Side-chain changes in a minibinder against a chitin-binding type-3 domain-containing protein

A glutamate on a strand stands out in an otherwise mostly helical site on the target, a chitin-binding type-3 domain-containing protein, because it hydrogen bonds to the backbone of the 73-residue minibinder examined here. All structures and outcomes are computed rather than measured, with each change judged from a prediction of the interface.

Target sequence: MLIDGLKFTEIPSGNKSVVTFQRKVFENLKPLIDSFEVGVIHEISFDDENITHKMYTEPMTFSKSDDSYIISFILTDVPQKDIDAKNFNEVKPLVNNCLQTASIETVKKYISFLNVWTAGTRYKKGQRVSYKNVPYSVISDVTAEEAKTPDVSEKLYENLLKKKQEIKPWNDKTVYNKGDLVIARGIVFISNINNNKGNEPGFGSTWDYYKEK

Starting binder: MKKLEEVIDEVAEKRGLKKQRKKILELLVPLRGISSSKKVKELLTKNVDDQPSLDSRKIIRNMIEVLEILDKQ

Co-folded model of the target and the binder:
Amino acid sequence: MLIDGLKFTEIPSGNKSVVTFQRKVFENLKPLIDSFEVGVIHEISFDDENITHKMYTEPMTFSKSDDSYIISFILTDVPQKDIDAKNFNEVKPLVNNCLQTASIETVKKYISFLNVWTAGTRYKKGQRVSYKNVPYSVISDVTAEEAKTPDVSEKLYENLLKKKQEIKPWNDKTVYNKGDLVIARGIVFISNINNNKGNEPGFGSTWDYYKEK
Amino acid sequence: MKKLEEVIDEVAEKRGLKKQRKKILELLVPLRGISSSKKVKELLTKNVDDQPSLDSRKIIRNMIEVLEILDKQ
């Protein structure tokens, strides 16, 4: 019988269990002490099919024998609501993984599963995050800065709800073809010729103002 | 043809997981809405052994079984 994969001695008493560990080296108790905090849920198993849940709610007890240290925790039954919440939070990241490549309509529908943008986090190009329930895609690798939130940092994060087509700024060294879209001075233009290079939009006749239908 | 909830109930009855029914549904609905059954099963299979708890592993195995049953009908 295992608790969190560790061998133990159990003494049941009603809705409580005394869970006991023995170690020869005192320092080997510290991981056990650290893992048994009030309200932390522990799994007790005989095999994968028989899992029960207990949580630590009462003070630990400690004793020393001649050659070992003994620590005991008093555990109680866990309400099903709390087990369900723990299990949900542990599996939930897989939904976020799927949302990284899903359609924008699907991301909007399941936005609550998308990881929330957090200052200090390193993000990679193309990674999707939410901020104030709006989905964004990271434009290039970045460490998130508190002053540069997604809603005011259009150079760092693209708002996925406003994405229709990737329209890049006009560049005098890029060759454009008929139907290509560029943005210049906040205005979208469409090329009306092939091999369009060095022709600034809004001057001359090689670009037209683009109006969405 | 069986609905998603009916198949979840069958797997829960067979595997003794009736208490996890609501969580399986809450996770599997978005997963099925996001990707194909094949891709969801591949993701779940790849990640099942990396889960931090036995419950989480069991939930993932049950979701795979639900998808397999649905795919056969």

The glutamate is target E43, and it meets binder L54 and D55 at the start of helix 4. Binder helix 2 lies along a largely nonpolar target surface that includes F88, V91, V95, C98, Y110 and F113, while helix 3 covers target L94. Each step alters the current lead, meaning the best design so far, and is compared with it.

Step 1 changes K to R at position 19, in helix 2, and N to M at position 47, in helix 3. The lysine rests against target Q80 and the asparagine against target L94. Computed binding goes down sharply, and the starting design remains the current lead. The variant cannot be placed reliably on the target, so there are no new contacts to show which change is responsible.

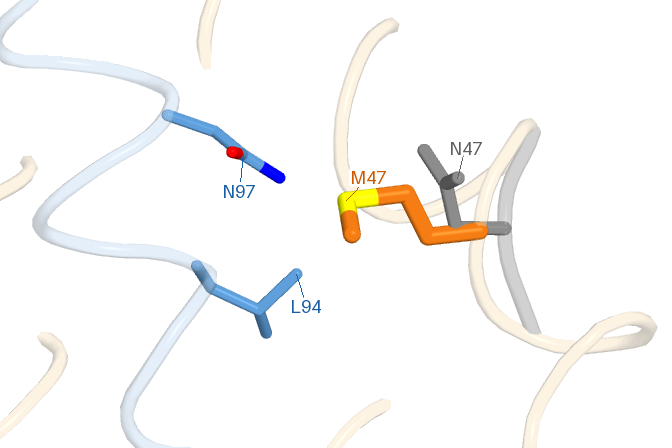
Binder N to M at position 47 beside target L94 and N97, with the old side chain gray, the new one orange and target residues blue, as in all close-ups. The close-ups each come from a single predicted structure, whose polar contacts are dashed; the text follows the consensus of the predictions, so the two can differ.

Step 2 makes two changes in helix 2, L to E at position 27 and P to V at position 30. The leucine lies on target F88 and V91, and the proline on target V95, Y110 and F113. The result is a large fall in computed binding, and neither change is kept. No dependable complex is predicted. Burying a carboxylate against nonpolar side chains is a plausible cost, although the valine may also contribute.

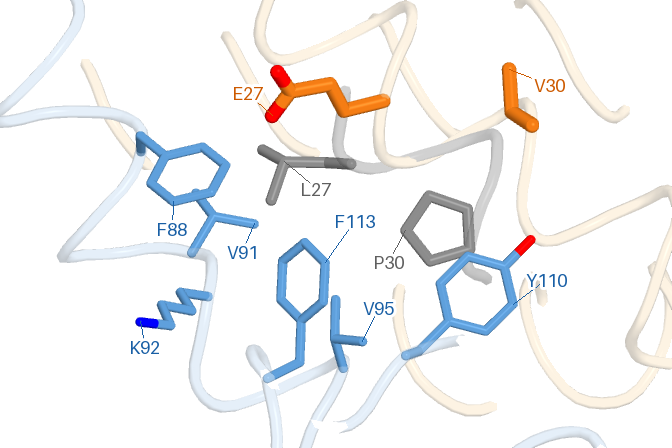
Binder L to E at position 27 and P to V at position 30, overlaid on the earlier pose, with target F88, V91, V95, Y110 and F113.

Step 3 pairs L to W at position 44, in helix 3, with Q to F at position 51, in the following loop. Both original residues graze target L94, and the glutamine also brushes target E90 and V91. Computed binding goes down, so the pair is set aside. The binder's placement becomes uncertain. There may be too little room for aromatic rings here, but neither is tested alone.

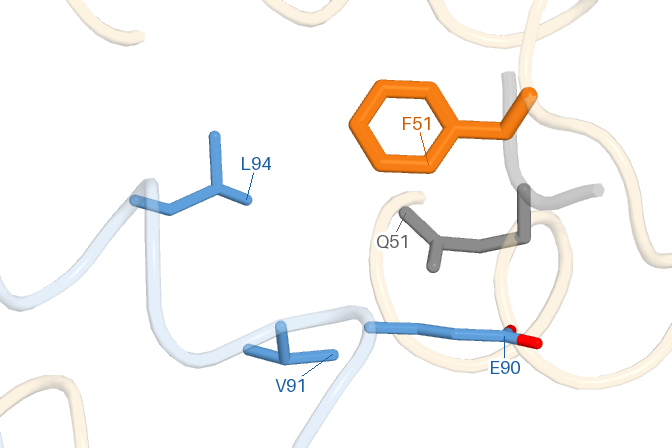
Binder Q to F at position 51, with target E90, V91 and L94.

Step 4 changes D to S at position 55, in helix 4. The aspartate hydrogen bonds to target H53 and N87, and its backbone bond to target E43 holds the two acids close together. Computed binding goes up, and this variant becomes the current lead. Serine keeps the backbone bond and the bond to N87, loses the one to H53, and adds a side-chain hydrogen bond to E43. The gain probably comes from replacing a repelling charge with a small hydrogen-bond donor.

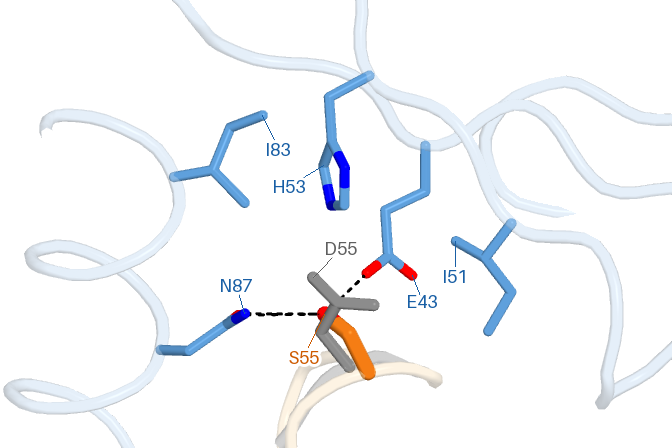
Binder D to S at position 55, with target E43, H53 and N87.

In step 5 the change is M to V at position 63, where the helix 4 methionine just reaches target V91. Computed binding drops, and methionine stays. The valine has no lasting contact with the target. Binder I60 picks up target L94, but binder I34 loses target L99 and Y110, which suggests that a shorter, branched side chain alters how the binder's helices sit together.

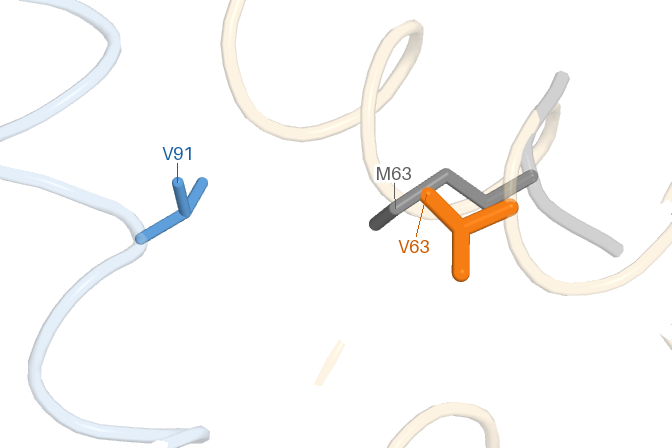
Binder M to V at position 63, with target V91.

Step 6 combines P to H at position 52, in the loop, with K to Y at position 58, in helix 4. The proline sits against target E90, while the lysine forms a salt bridge with target E49 and bonds to its backbone. Computed binding falls steeply, and both changes are dropped. The prediction offers no trustworthy arrangement. Losing the charge pair, the proline's rigidity or both could account for this.

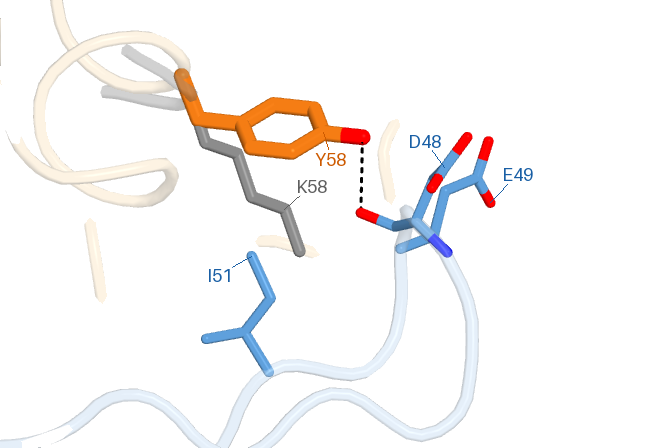
Binder K to Y at position 58, with target D48, E49 and I51.

Step 7 introduces E to L at position 26, in helix 2, and S to P at position 56, in helix 4. The glutamate skims target F88 and F113, and the serine hydrogen bonds to target E90. Computed binding goes far down, leaving the current lead in place. With no reliable complex, the cause is uncertain. Proline cannot donate the serine's hydrogen bond and may distort the backbone near target E43, but the leucine cannot be excluded.

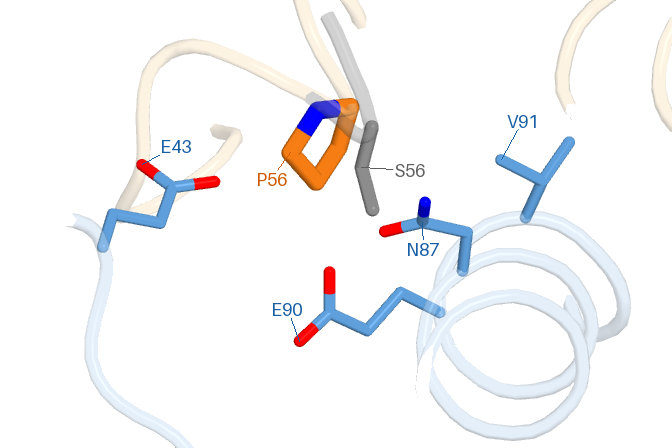
Binder S to P at position 56, with target E43, N87, E90 and V91.

Step 8 changes L to F at position 44 and P to N at position 52, residues that respectively graze target L94 and rest on target E90. A large drop in computed binding follows, and the pair is discarded. The binder again has no well-defined placement. Every variant at either position fares poorly, which hints that the end of helix 3 and the loop help shape the binder, although each variant carries a second change.

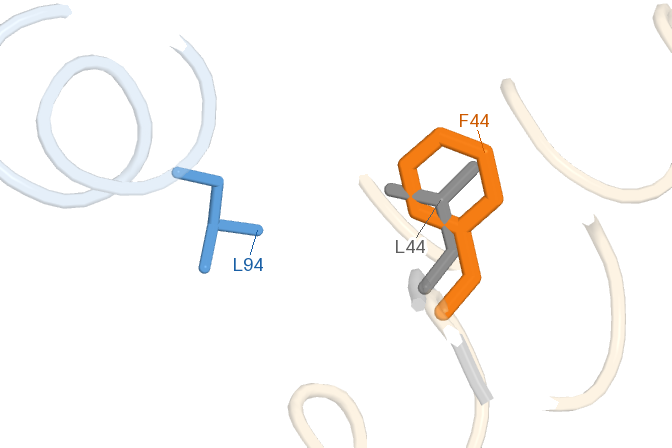
Binder L to F at position 44, overlaid on the earlier pose, with target L94.

Step 9 makes two changes in helix 4, L to I at position 54 and I to V at position 60. The leucine contacts target I51 and bonds through its backbone to target E43, and the isoleucine lies on target V91. Computed binding rises, and both changes enter the current lead. The new residues keep those contacts, and binder I54 also reaches target D48. The hydrogen bond from binder K58 moves from the backbone of target E49 to that of D48, while binder S56 now touches target E90 without bonding to it. A closer fit against the target loop is a reasonable explanation, but the credit belongs to the pair.

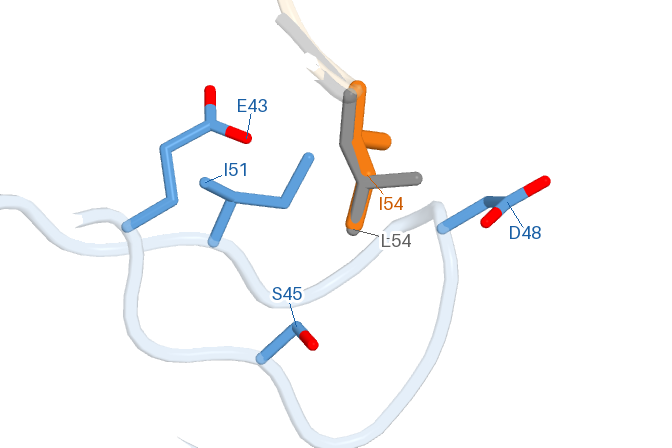
Binder L to I at position 54, with target E43, S45, D48 and I51.

Step 10 changes P to A at position 30, where the proline meets target V95, Y110 and F113. Computed binding is essentially unchanged, and proline is retained. Alanine loses V95 but still touches both aromatic rings, so a small nonpolar side chain appears sufficient.

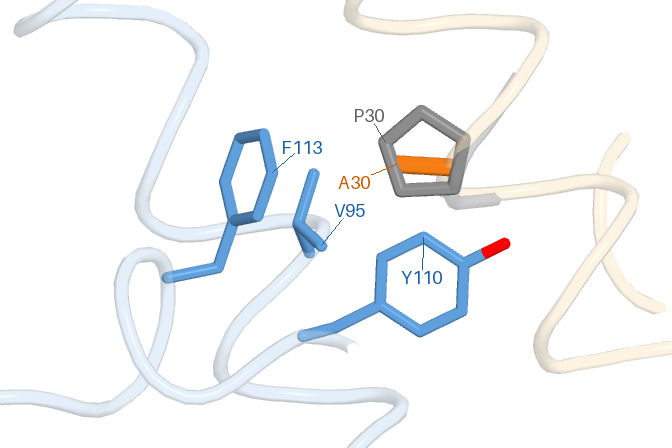
Binder P to A at position 30, with target V95, Y110 and F113.

Step 11 changes L to S at position 31, a helix 2 residue that lies against target V95. Computed binding goes down heavily, so leucine stays. No convincing complex is predicted. Serine is small and polar, and it probably leaves a gap in the hydrophobic contact between the two proteins.

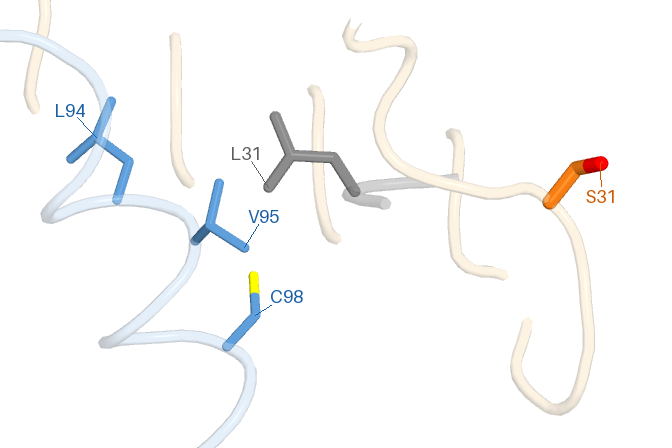
Binder L to S at position 31, overlaid on the earlier pose, with target L94, V95 and C98.

Step 12 brings K to E at position 23 and V to F at position 29, both in helix 2. The lysine contacts target D84, and the valine only brushes target Y110. Computed binding holds about level, and neither change is adopted. Binder E23 touches target D84 and F88 but puts its charge near that of D84. Binder F29 remains marginal, and S56 regains its hydrogen bond to target E90. Added contact and charge repulsion may offset each other.

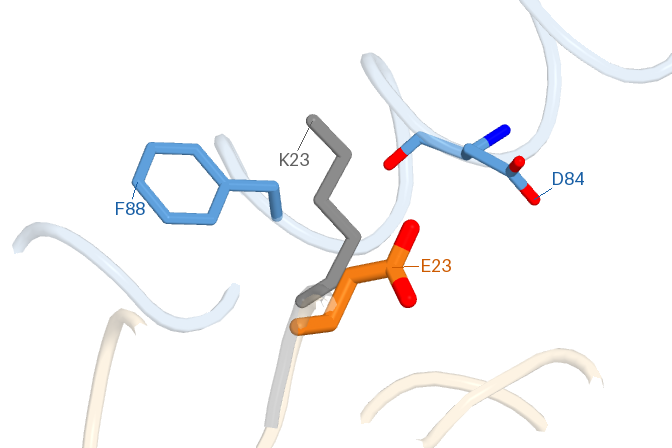
Binder K to E at position 23, with target D84 and F88.

Step 13 joins G to Y at position 33, in helix 2, with K to R at position 58. The glycine scarcely meets target T106 and Y110, and the lysine bonds to the backbone of target D48. Computed binding stays about the same, as does the choice of current lead. The tyrosine lies against target T106, K109 and Y110. The arginine keeps the backbone bond, contacts target D48, E49 and I51, and forms a salt bridge with E49. Binder I34 loses target Y110, but the contacts do not clearly explain why the additions bring no gain.

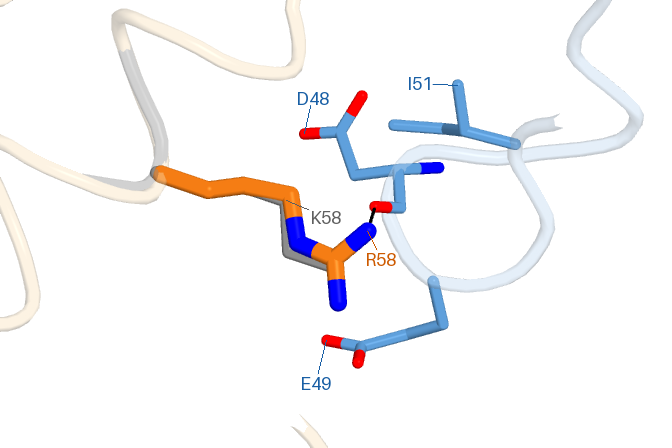
Binder K to R at position 58, with target D48, E49 and I51.

Step 14 combines P to A at position 30 with M to I at position 63. The proline touches target V95, Y110 and F113, and the methionine grazes target V91. Computed binding goes down, and the variant is set aside. Alanine keeps the aromatic contacts and binder E26 gains target F88, while the isoleucine makes no consistent target contact. Since alanine alone is neutral in step 10, position 63 is the likelier cause. Isoleucine, like valine, branches next to the backbone and may fit this helix less well than methionine.

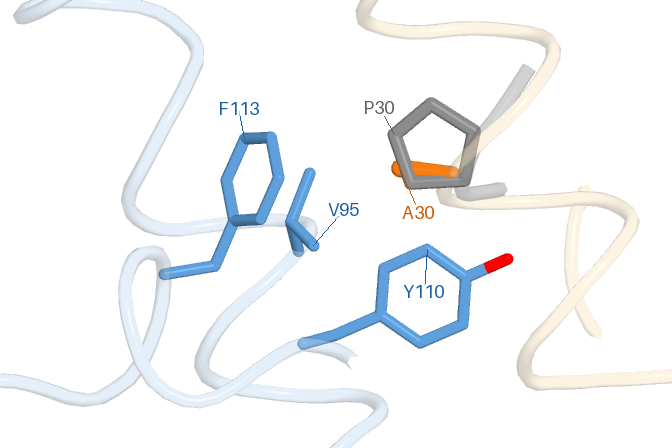
Binder P to A at position 30, shown with target V95, Y110 and F113.

Step 15 changes K to V at position 23 and G to E at position 33. The lysine rests on target D84, and the glycine lies at the fringe of target T106 and Y110. Computed binding goes up, making this variant the current lead. The valine contacts target D84, N87 and F88, and the glutamate forms a salt bridge with target K109 and a hydrogen bond with target Y110. Binder E26 gains target F88 and binder L43 gains target N97, while binder P30 loses target V95. Better packing at one end of this stretch of helix and polar pairing at the other may both help, but this step does not separate them.

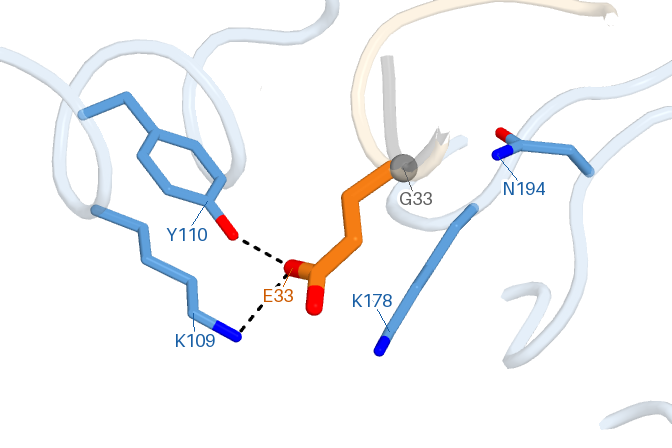
Binder G to E at position 33, with target K109 and Y110.

Step 16 changes S to A at position 56, where the serine now makes only slight contact with target N87, E90 and V91. There is no appreciable shift in computed binding, and serine stays. The alanine rests on E90. Binder S36 reaches target N195 and binder R57 forms a salt bridge with target D48, while binder V23 loses target N87. The hydroxyl seems dispensable in this design.

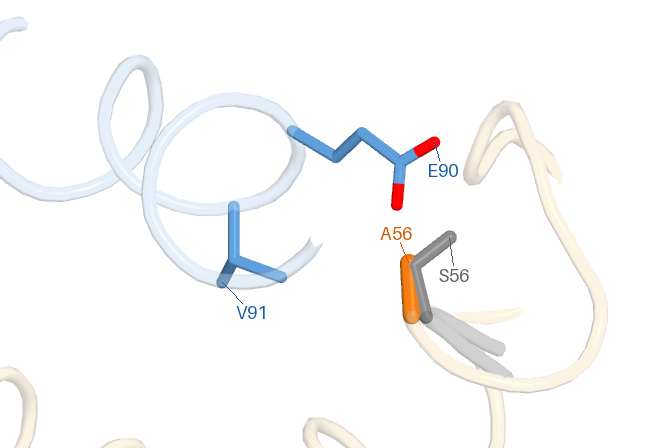
Binder S to A at position 56, with target E90 and V91.

Step 17 pairs E to Y at position 33 with S to L at position 53, in the loop. The glutamate engages target K109 and Y110, and the serine hydrogen bonds to target E90. Computed binding falls a long way, and both changes are rejected. The variant has no reliable position on the target. Because tyrosine at 33 is tolerated in step 13, suspicion falls on the leucine, which cannot make the serine's bond, although that earlier design differs elsewhere.

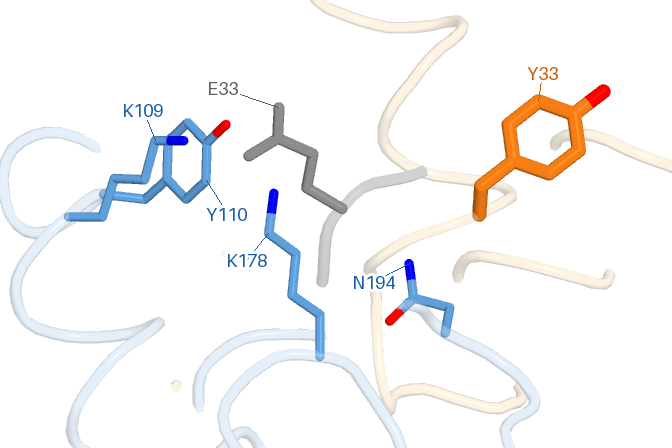
Binder E to Y at position 33, overlaid on the earlier pose, with target K109 and Y110.

Step 18 changes P to A at position 30 and E to N at position 33. The proline lies on target Y110 and F113, while the glutamate pairs with target K109 and bonds to Y110. Computed binding barely moves, and the current lead stands. Alanine keeps both aromatic contacts, and asparagine keeps the bond to Y110 but loses K109. The salt bridge therefore appears not to be essential.

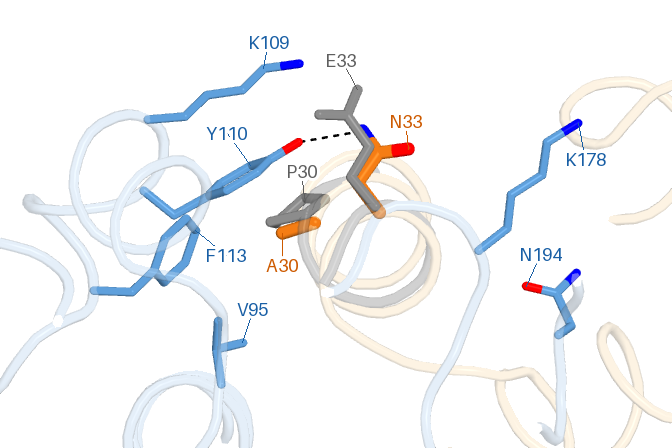
Binder E to N at position 33 and P to A at position 30, with target V95, K109, Y110 and F113.

The best design overall is that of step 15, whose computed binding is far above that of the start and whose interface is predicted with confidence. It carries K to V at position 23, G to E at position 33, L to I at position 54, D to S at position 55 and I to V at position 60.

Final binder: MKKLEEVIDEVAEKRGLKKQRKVILELLVPLREISSSKKVKELLTKNVDDQPSISSRKIVRNMIEVLEILDKQ

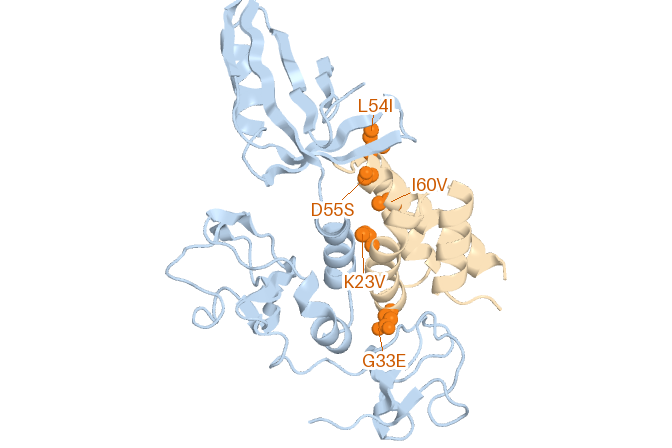
The whole final complex, with the target pale blue, the binder pale orange and the side chains that differ from the start as orange spheres.

Against this target, the predictions favor a nonpolar face on binder helix 2, with L27, L31 and I34 covering the target surface from F88 through V95 to Y110. The evidence is clearest for leucine at binder position 31. Position 30 accepts proline or alanine against the target's aromatic rings. Valine at 23 and glutamate at 33 are favored together, and asparagine, which also bonds to target Y110, appears to serve about as well at 33. Near target E43, the predictions favor a small neutral hydrogen-bond donor at binder position 55, along with the pair I54 and V60. They also support keeping binder P52 and S53 beside target E90, lysine or arginine at 58 near the target's acidic loop, and methionine at 63.

The predictions disfavor an acid at binder position 55, a small polar residue at 31, and valine or isoleucine at 63. With less certainty, since these come only in paired changes, they also argue against a charge at 27, aromatic rings at 44, 51 or 58, leucine at 53 and proline at 56.